# Side-chain swaps in a minibinder against a CdiI immunity protein domain

A loop phenylalanine is the most distinctive residue of this site on the CdiI immunity protein domain-containing protein from Acidobacteriota. Two helices of a 79-residue minibinder close around its ring. All structures and binding effects described here are computed, not measured, and may be mistaken.

Target sequence: MLKRRAAVKKRYGRFFDQVSEILFRNDPIGINFEDNTDEYEPEVETILPRLSECNSHEDVLLVVHEEFRKWFNGDAGPRTNYTRISQEIWDAWQRSELKSKTWQ

Starting binder: GPEEDEAMVQSIVDAAVAGQGITPEEKEEILDEMRSVSQRAKAAFAPSGLSPAEITANVAHILKVRSKEAVVEIKREKQ

Folding the sequences together gives this model.
Amino acid sequence: MLKRRAAVKKRYGRFFDQVSEILFRNDPIGINFEDNTDEYEPEVETILPRLSECNSHEDVLLVVHEEFRKWFNGDAGPRTNYTRISQEIWDAWQRSELKSKTWQ
Amino acid sequence: GPEEDEAMVQSIVDAAVAGQGITPEEKEEILDEMRSVSQRAKAAFAPSGLSPAEITANVAHILKVRSKEAVVEIKREKQ
Repeated sequence: MLKRRAAVKKRYGRFFDQVSEILFRNDPIGINFEDNTDEYEPEVETILPRLSECNSHEDVLLVVHEEFRKWFNGDAGPRTNYTRISQEIWDAWQRSELKSKTWQ
Repeated sequence: GPEEDEAMVQSIVDAAVAGQGITPEEKEEILDEMRSVSQRAKAAFAPSGLSPAEITANVAHILKVRSKEAVVEIKREKQ
């Protein structure tokens, strides 16, 4: 469990923290109540490995919403709640050196 | 008070784990986490201007959603 998250953190480096901050700031589930920016780290762990297969913001939107549905089921809400989050993640992914690398 | 807070946490976690194959030991881990969440969330909402009922509702929402997430994480660890 902790070993898997640590591996993803190591693989994606600073990008992991960038996505974690995006999720924390947007708080799509409405569960933030303090400055604990690590609240969405489980979701980041399952989203990041899927980004290498994304070719558009729309691909990222599907991935993000699917992962949130796995974690939160109906509480994830409709896909349209994730449009801004997905765009921010896609933009960050495109700026990262990670997109240009061979993965897996 | 503290007794009502504990009763709410217990009730919410009971509902979240029901039928999910969560062991008593795993449930106690979730309870410990949710007790901490309850205390911190109440403290965070105390200066908010919300009524006691509104604070209770916000804390309950957070506990319900985080309890479900905790169950999913445990199940992922088992597979």

That phenylalanine, target Phe33, meets Val37, Arg40, Ala41, Ala44 and Phe45 on binder helix 2, and Ile62 and Arg66 on helix 3. Helix 3 also runs past the target's Ile29 and Ile31, its acidic Glu39 and Glu43, and its aromatic Trp71 and Phe72. Each candidate is made from the running best, initially the starting binder.

## F45L, V65H and E69R

Binder Phe45 rests on target Phe33, and Val65 on target Ile29, Ile31 and Phe72. Binder Glu69 lies against target Trp71 and Phe72, near the like charges of Glu39 and Glu43. Together, the swaps leave the binder's predicted hold much tighter.

Arg69 forms salt bridges with both glutamates, hydrogen-bonds to the Glu39 backbone and adds target Pro42 to its packing. His65 also reaches target Asp75, while Leu45 makes no lasting contact. Turning repulsion into attraction at position 69 is the likeliest cause, though no swap is isolated. All three are carried forward.

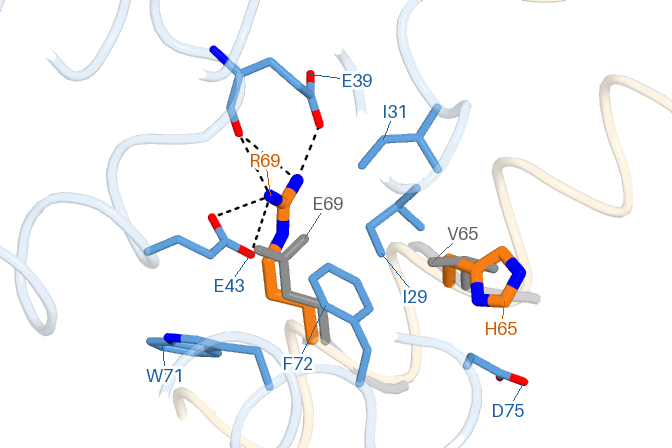
E69R and V65H, with old side chains in gray, new ones in orange and target residues, including Ile31, Glu39 and Glu43, in blue. Each close-up shows one of several predicted models, with close polar atoms joined by dashes; a bond that most other predictions lack is treated as absent in the text.

## I62V, E73L and R76T

Binder Ile62 touches target Ile31 and Phe33. Further along helix 3, Glu73 and Arg76 lie on target Trp71 and pair with target Arg5 and Glu45, respectively. This candidate is predicted to bind far less tightly than the running best.

No reliable bound arrangement emerges. Removing both charged partners may be responsible, but the shorter side chain at position 62 could contribute.

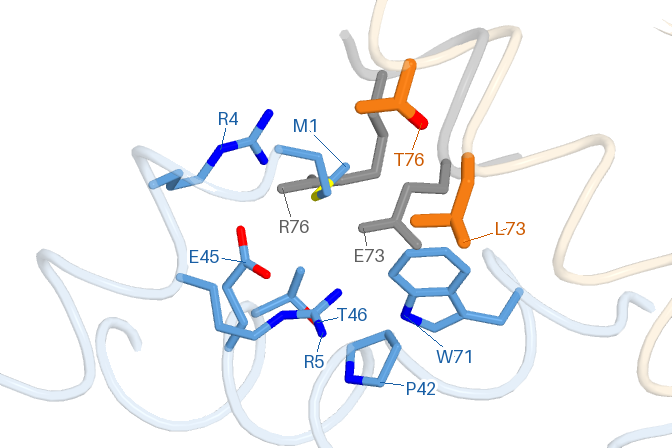
E73L and R76T near target Arg4, Arg5, Glu45 and Trp71.

## R69Y, E73T and R76A

Binder Arg69, Glu73 and Arg76 all contact target Trp71, and each forms at least one salt bridge. The substitutions sharply reduce predicted affinity.

The binder cannot be placed with confidence. Plausibly, three neutral side chains cannot replace the charge pairing along this face of helix 3.

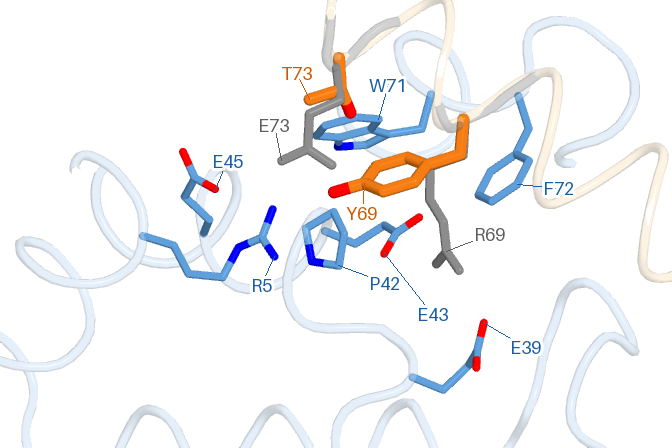
R69Y and E73T, laid onto the earlier design's pose, near target Arg5, Glu39, Glu43 and Trp71.

## E73D

Binder Glu73 pairs with target Arg5 and leans on Trp71, close to the target's Glu45. In the prediction, E73D is a large regression from the running best.

Asp73 only grazes Arg5 and Trp71, and the losses elsewhere include the salt bridge from binder Lys68 to target Asp75. Aspartate keeps the charge but is one methylene shorter, so reach appears to matter here.

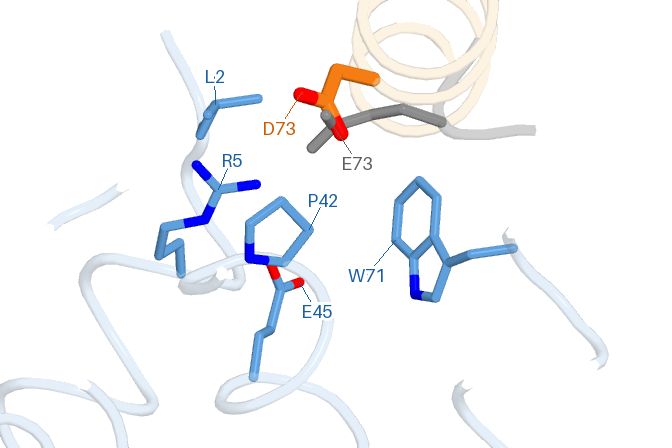
E73D beside target Arg5, Glu45 and Trp71.

## A44V and L45F

On binder helix 2, Ala44 touches target Phe33, while Leu45 has no steady partner. Taken together, the swaps are predicted to favor binding.

Val44 and the restored Phe45 both meet Phe33, probably covering its hydrophobic ring more fully. Their contributions are not separated, and both enter the running best.

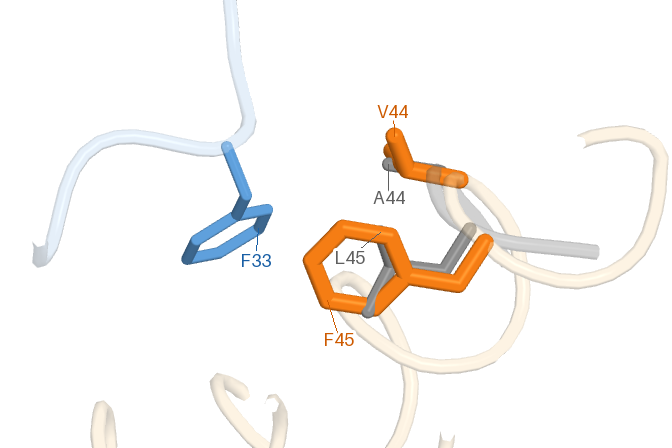
A44V and L45F with target Phe33.

## A41W and E77Y

Binder Ala41 sits against target Phe33, and Glu77, late in helix 3, brushes target Met1. Following these swaps, the modelled complex is far less stable.

No dependable pose is found. Tryptophan may be too large for the space a methyl group occupied beside Phe33, although an effect of Tyr77 cannot be excluded.

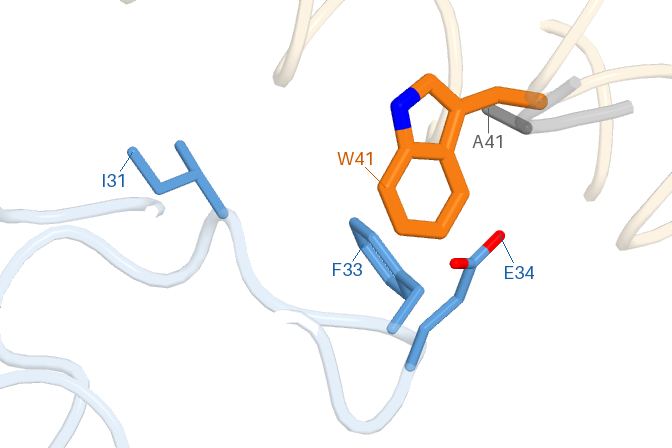
A41W near target Ile31, Phe33 and Glu34.

## H65E

Binder His65 contacts target Ile29, Ile31, Phe72 and Asp75. H65E leaves the computed hold on the target tighter.

Glu65 keeps the hydrophobic contacts but leaves Asp75, and binder His61 loses a hydrogen bond to the target Gly30 backbone. The contacts do not explain the gain, though a flexible chain may fit this patch better than a ring. Glu65 is carried forward.

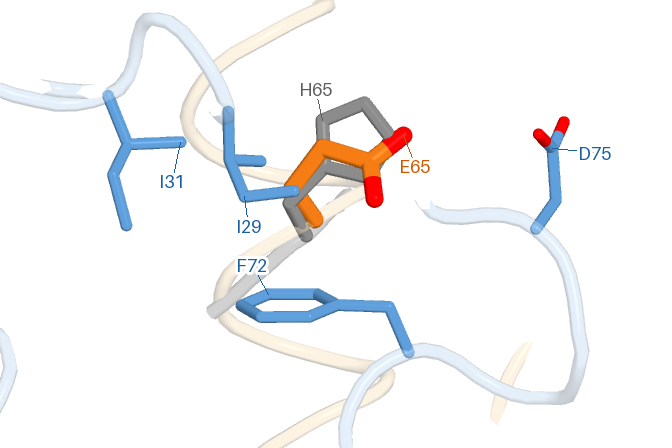
H65E among target Ile29, Ile31, Phe72 and Asp75.

## G21N, V44A and R66A

Binder Gly21 lies in a loop with no steady target contact, and Val44 touches target Phe33. Binder Arg66 also touches Phe33, hydrogen-bonds to the target Ile31 backbone and pairs with Glu39. This candidate is expected to bind about as tightly as the running best.

Asn21 stays unengaged, Ala44 still meets Phe33, and Ala66 loses the arginine's contacts. Firmer packing of binder Phe45 on Phe33 and a renewed bond from His61 to target Gly30 may compensate. None of the swaps is kept.

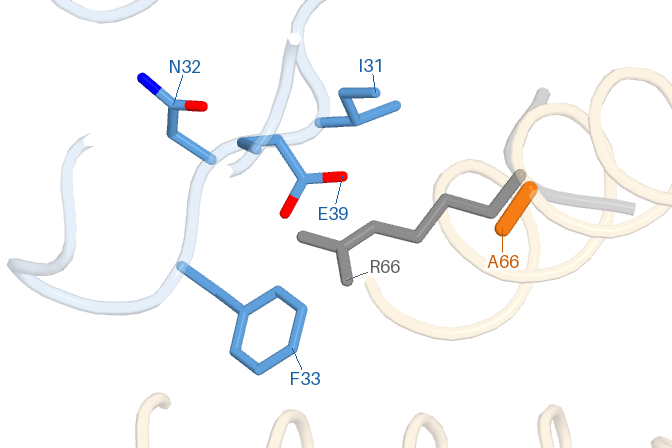
R66A near target Ile31, Phe33 and Glu39.

## E65M

Binder Glu65 lies across target Ile29, Ile31 and Phe72. The E65M substitution is roughly neutral for predicted affinity.

Met65 keeps these contacts and adds target Asp75, while binder Arg66 releases target Ile31 and Phe33. The tie suggests that a flexible, unbranched chain matters more here than negative charge. Glu65 stays.

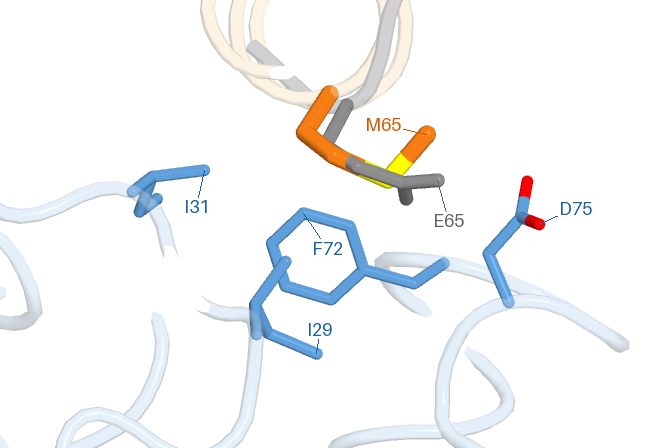
E65M among target Ile29, Ile31, Phe72 and Asp75.

## A41L, V44I and E65W

Binder Ala41 and Val44 border target Phe33, and Glu65 covers target Ile29, Ile31 and Phe72. The computed result is a large step back from the running best.

The binder has no well-defined position on the target. All three swaps add bulk where the surfaces already meet, so crowding is plausible, but its source is unresolved.

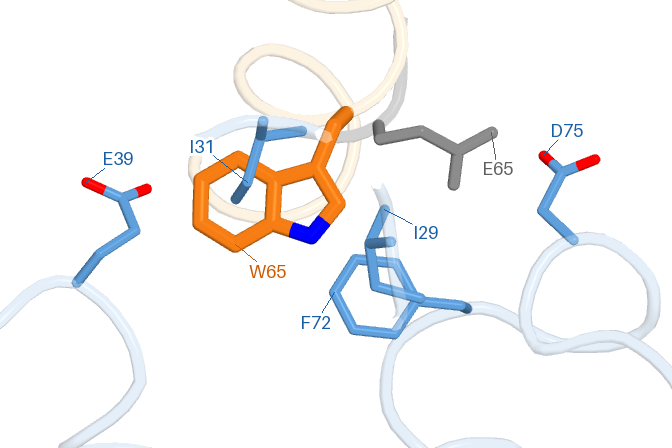
E65W near target Ile29, Ile31 and Phe72.

## R76Q

In the running best, binder Arg76 rests on target Trp71, near the like charge of target Arg4. On its own, R76Q appears binding-neutral in the prediction.

Gln76 retains Trp71, adds target Met1 and removes the charge conflict. Positive charge therefore seems dispensable if the side chain still reaches the tryptophan. The swap is not adopted.

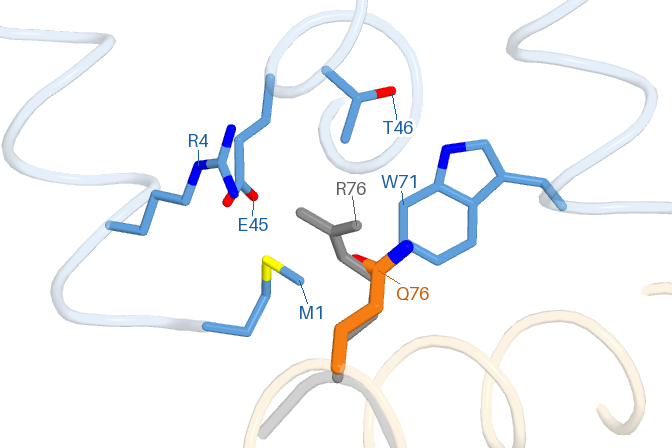
R76Q beside target Met1, Arg4 and Trp71.

## E65K, R69M and E77L

Binder Glu65 touches target Ile29, Ile31 and Phe72, binder Arg69 bridges target Glu39 and Glu43, and binder Glu77 meets target Met1. After these swaps, the complex is predicted to be much less stable.

No trustworthy pose results. Methionine can pack but cannot form the arginine's salt bridges, which is a likely cost, although the other swaps may add to it.

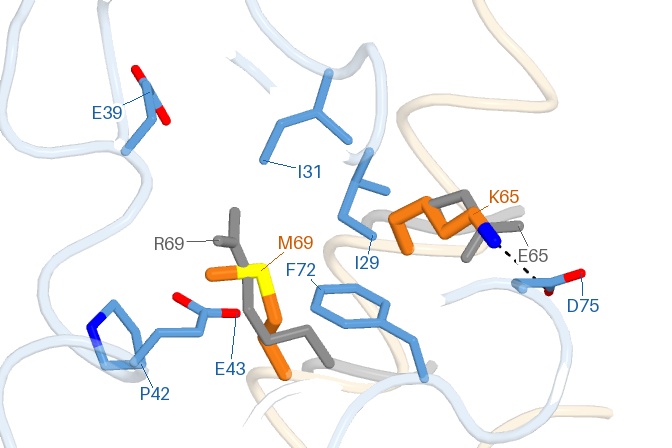
R69M and E65K near target Ile31, Glu39, Glu43 and Phe72.

## R40Y and A41F

Binder Arg40 and Ala41 both contact target Phe33, and the arginine also pairs with target Glu34. The two swaps leave the modelled hold far looser.

The bound geometry is uncertain. Two added rings may crowd Phe33, and tyrosine cannot supply the salt bridge.

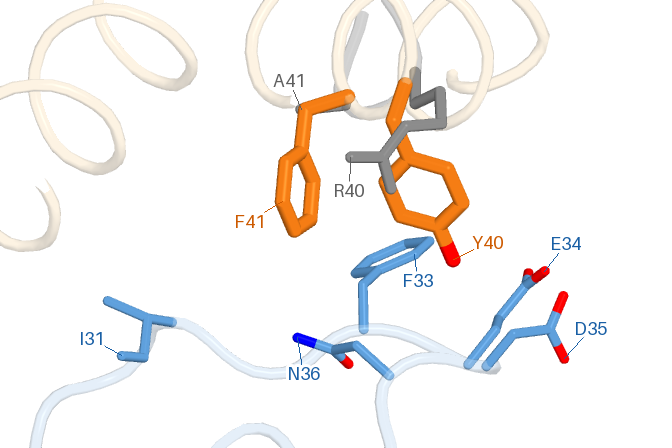
R40Y and A41F beside target Phe33 and Glu34.

## E65I, R69M and E77Y

Along binder helix 3, Glu65 meets the target's Ile29, Ile31 and Phe72, Arg69 engages its Glu39 and Glu43, and Glu77 touches its Met1. This candidate is expected to bind much less tightly than the running best.

Its contacts cannot be assigned reliably. Every candidate that removes Arg69 has fared poorly, which points to the acidic pair's need for a positive partner, though each also carries other swaps.

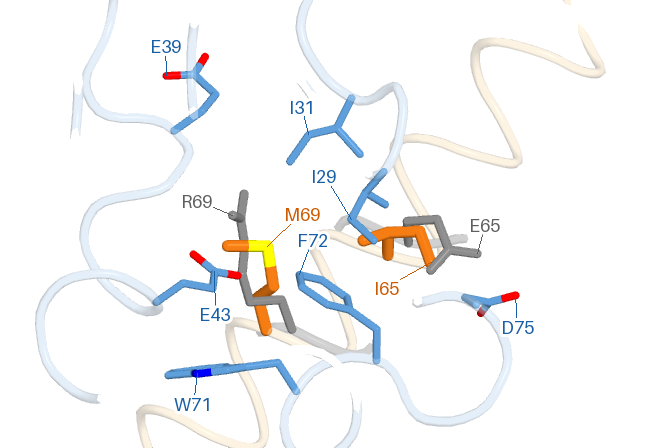
R69M and E65I near target Ile31, Glu39, Glu43 and Trp71.

## R76V

Binder Arg76 lies along target Trp71, close to target Arg4. The R76V substitution reduces computed affinity.

Val76 scarcely reaches either residue, and binder Glu73 loses contact with target Met1. Since glutamine is tolerated, the likely problem is that short, branched valine covers Trp71 poorly.

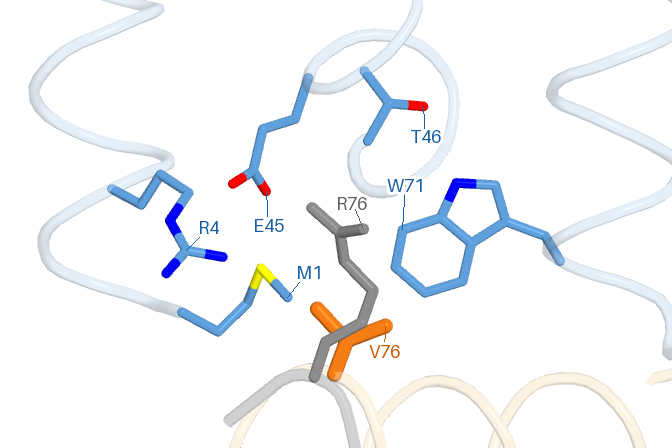
R76V beside target Met1, Arg4 and Trp71.

## R40F and I62T

Binder Arg40 contacts target Phe33 and Glu34, while binder Ile62 sits against target Ile31 and Phe33. Predicted binding shows a large regression from the running best.

No convincing placement is obtained. Phenylalanine forfeits the Glu34 salt bridge, and threonine puts a smaller, polar group against hydrophobic partners. Either could account for the loss.

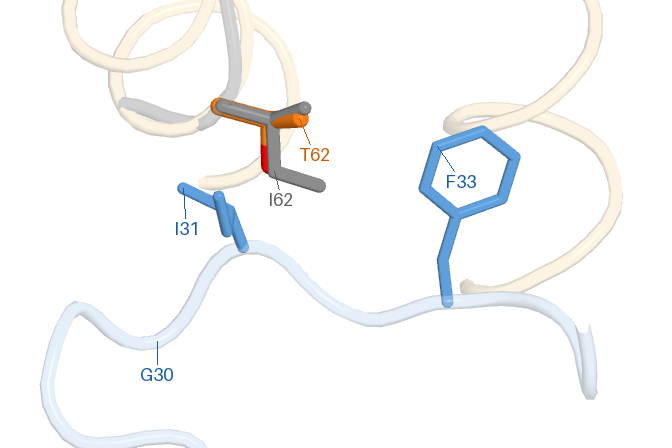
I62T, laid onto the earlier design's pose, near target Gly30, Ile31 and Phe33.

## F45I

In the running best, binder Phe45 only skims target Phe33. Taken on its own, F45I is predicted to make little difference to binding.

Ile45 has no persistent target contact, suggesting that this position is peripheral in the present design. Phe45 is retained.

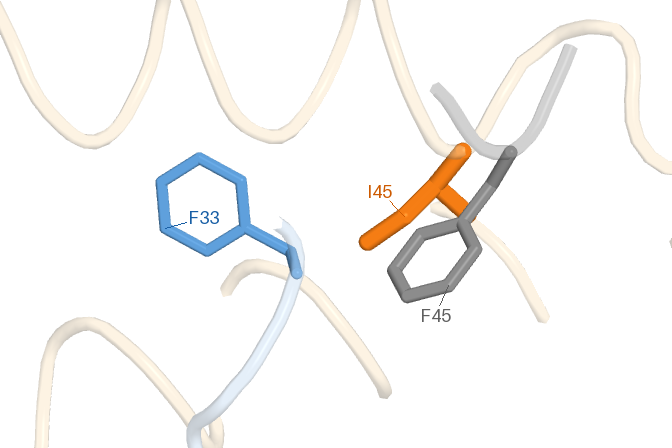
F45I with target Phe33.

## R40Y and V72F

Binder Arg40 lies on target Phe33 and pairs with Glu34, and binder Val72 touches target Trp71. Following these swaps, the modelled complex is less stable.

Tyr40 keeps the Phe33 contact without the salt bridge, while the binder's new Phe72 meets target Lys70 and Trp71. The added packing may fail to repay the lost charge pair, or the larger ring may itself fit poorly. Neither swap is kept.

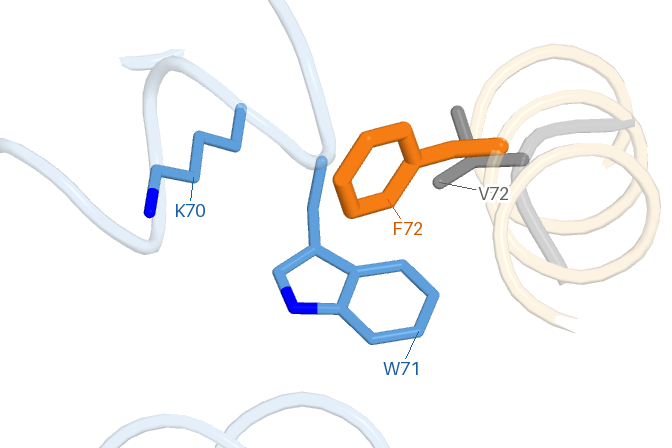
V72F beside target Lys70 and Trp71.

## The resulting design and what the target favors

The overall best is the candidate produced by H65E. It differs from the start by A44V, V65E and E69R, has a confidently modelled interface and is predicted to bind far better.

Final binder: GPEEDEAMVQSIVDAAVAGQGITPEEKEEILDEMRSVSQRAKAVFAPSGLSPAEITANVAHILKERSKRAVVEIKREKQ

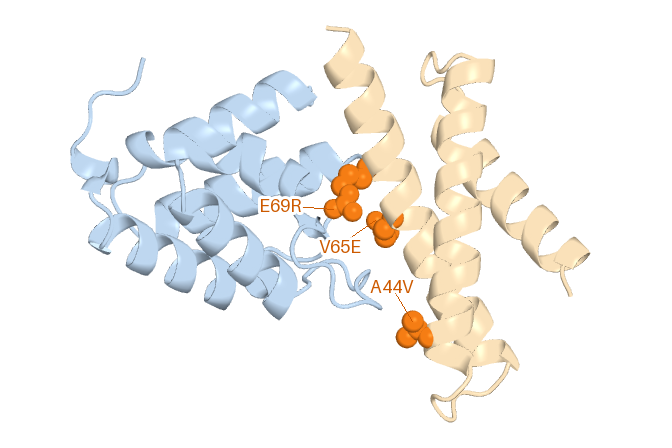
The whole final complex, with the target in pale blue, the binder in pale orange and the side chains that differ from the start as orange spheres.

The predictions favor a binder whose helix 3 combines charge pairing with packing. Arginine suits position 69, where it engages target Glu39 and Glu43 while lying against Trp71 and Phe72, although it is never varied alone. Position 73 favors glutamate, long enough to reach target Arg5 and Trp71. Position 76 favors a long side chain, arginine or glutamine, over the same tryptophan. At position 65, flexible glutamate or methionine suits the target's hydrophobic patch.

Around target Phe33, the favored binder residues are a small Ala41, hydrophobic Val44 and Ile62, and an Arg40 that also pairs with target Glu34, with all of this evidence coming from combined swaps. Binder position 45 is more forgiving, and Arg66 can be lost in at least one combination. The predictions argue against shortening positions 73 or 76 and, less directly, against removing the positive charges at 40 or 69, adding bulk at 41, or making 62 smaller or polar.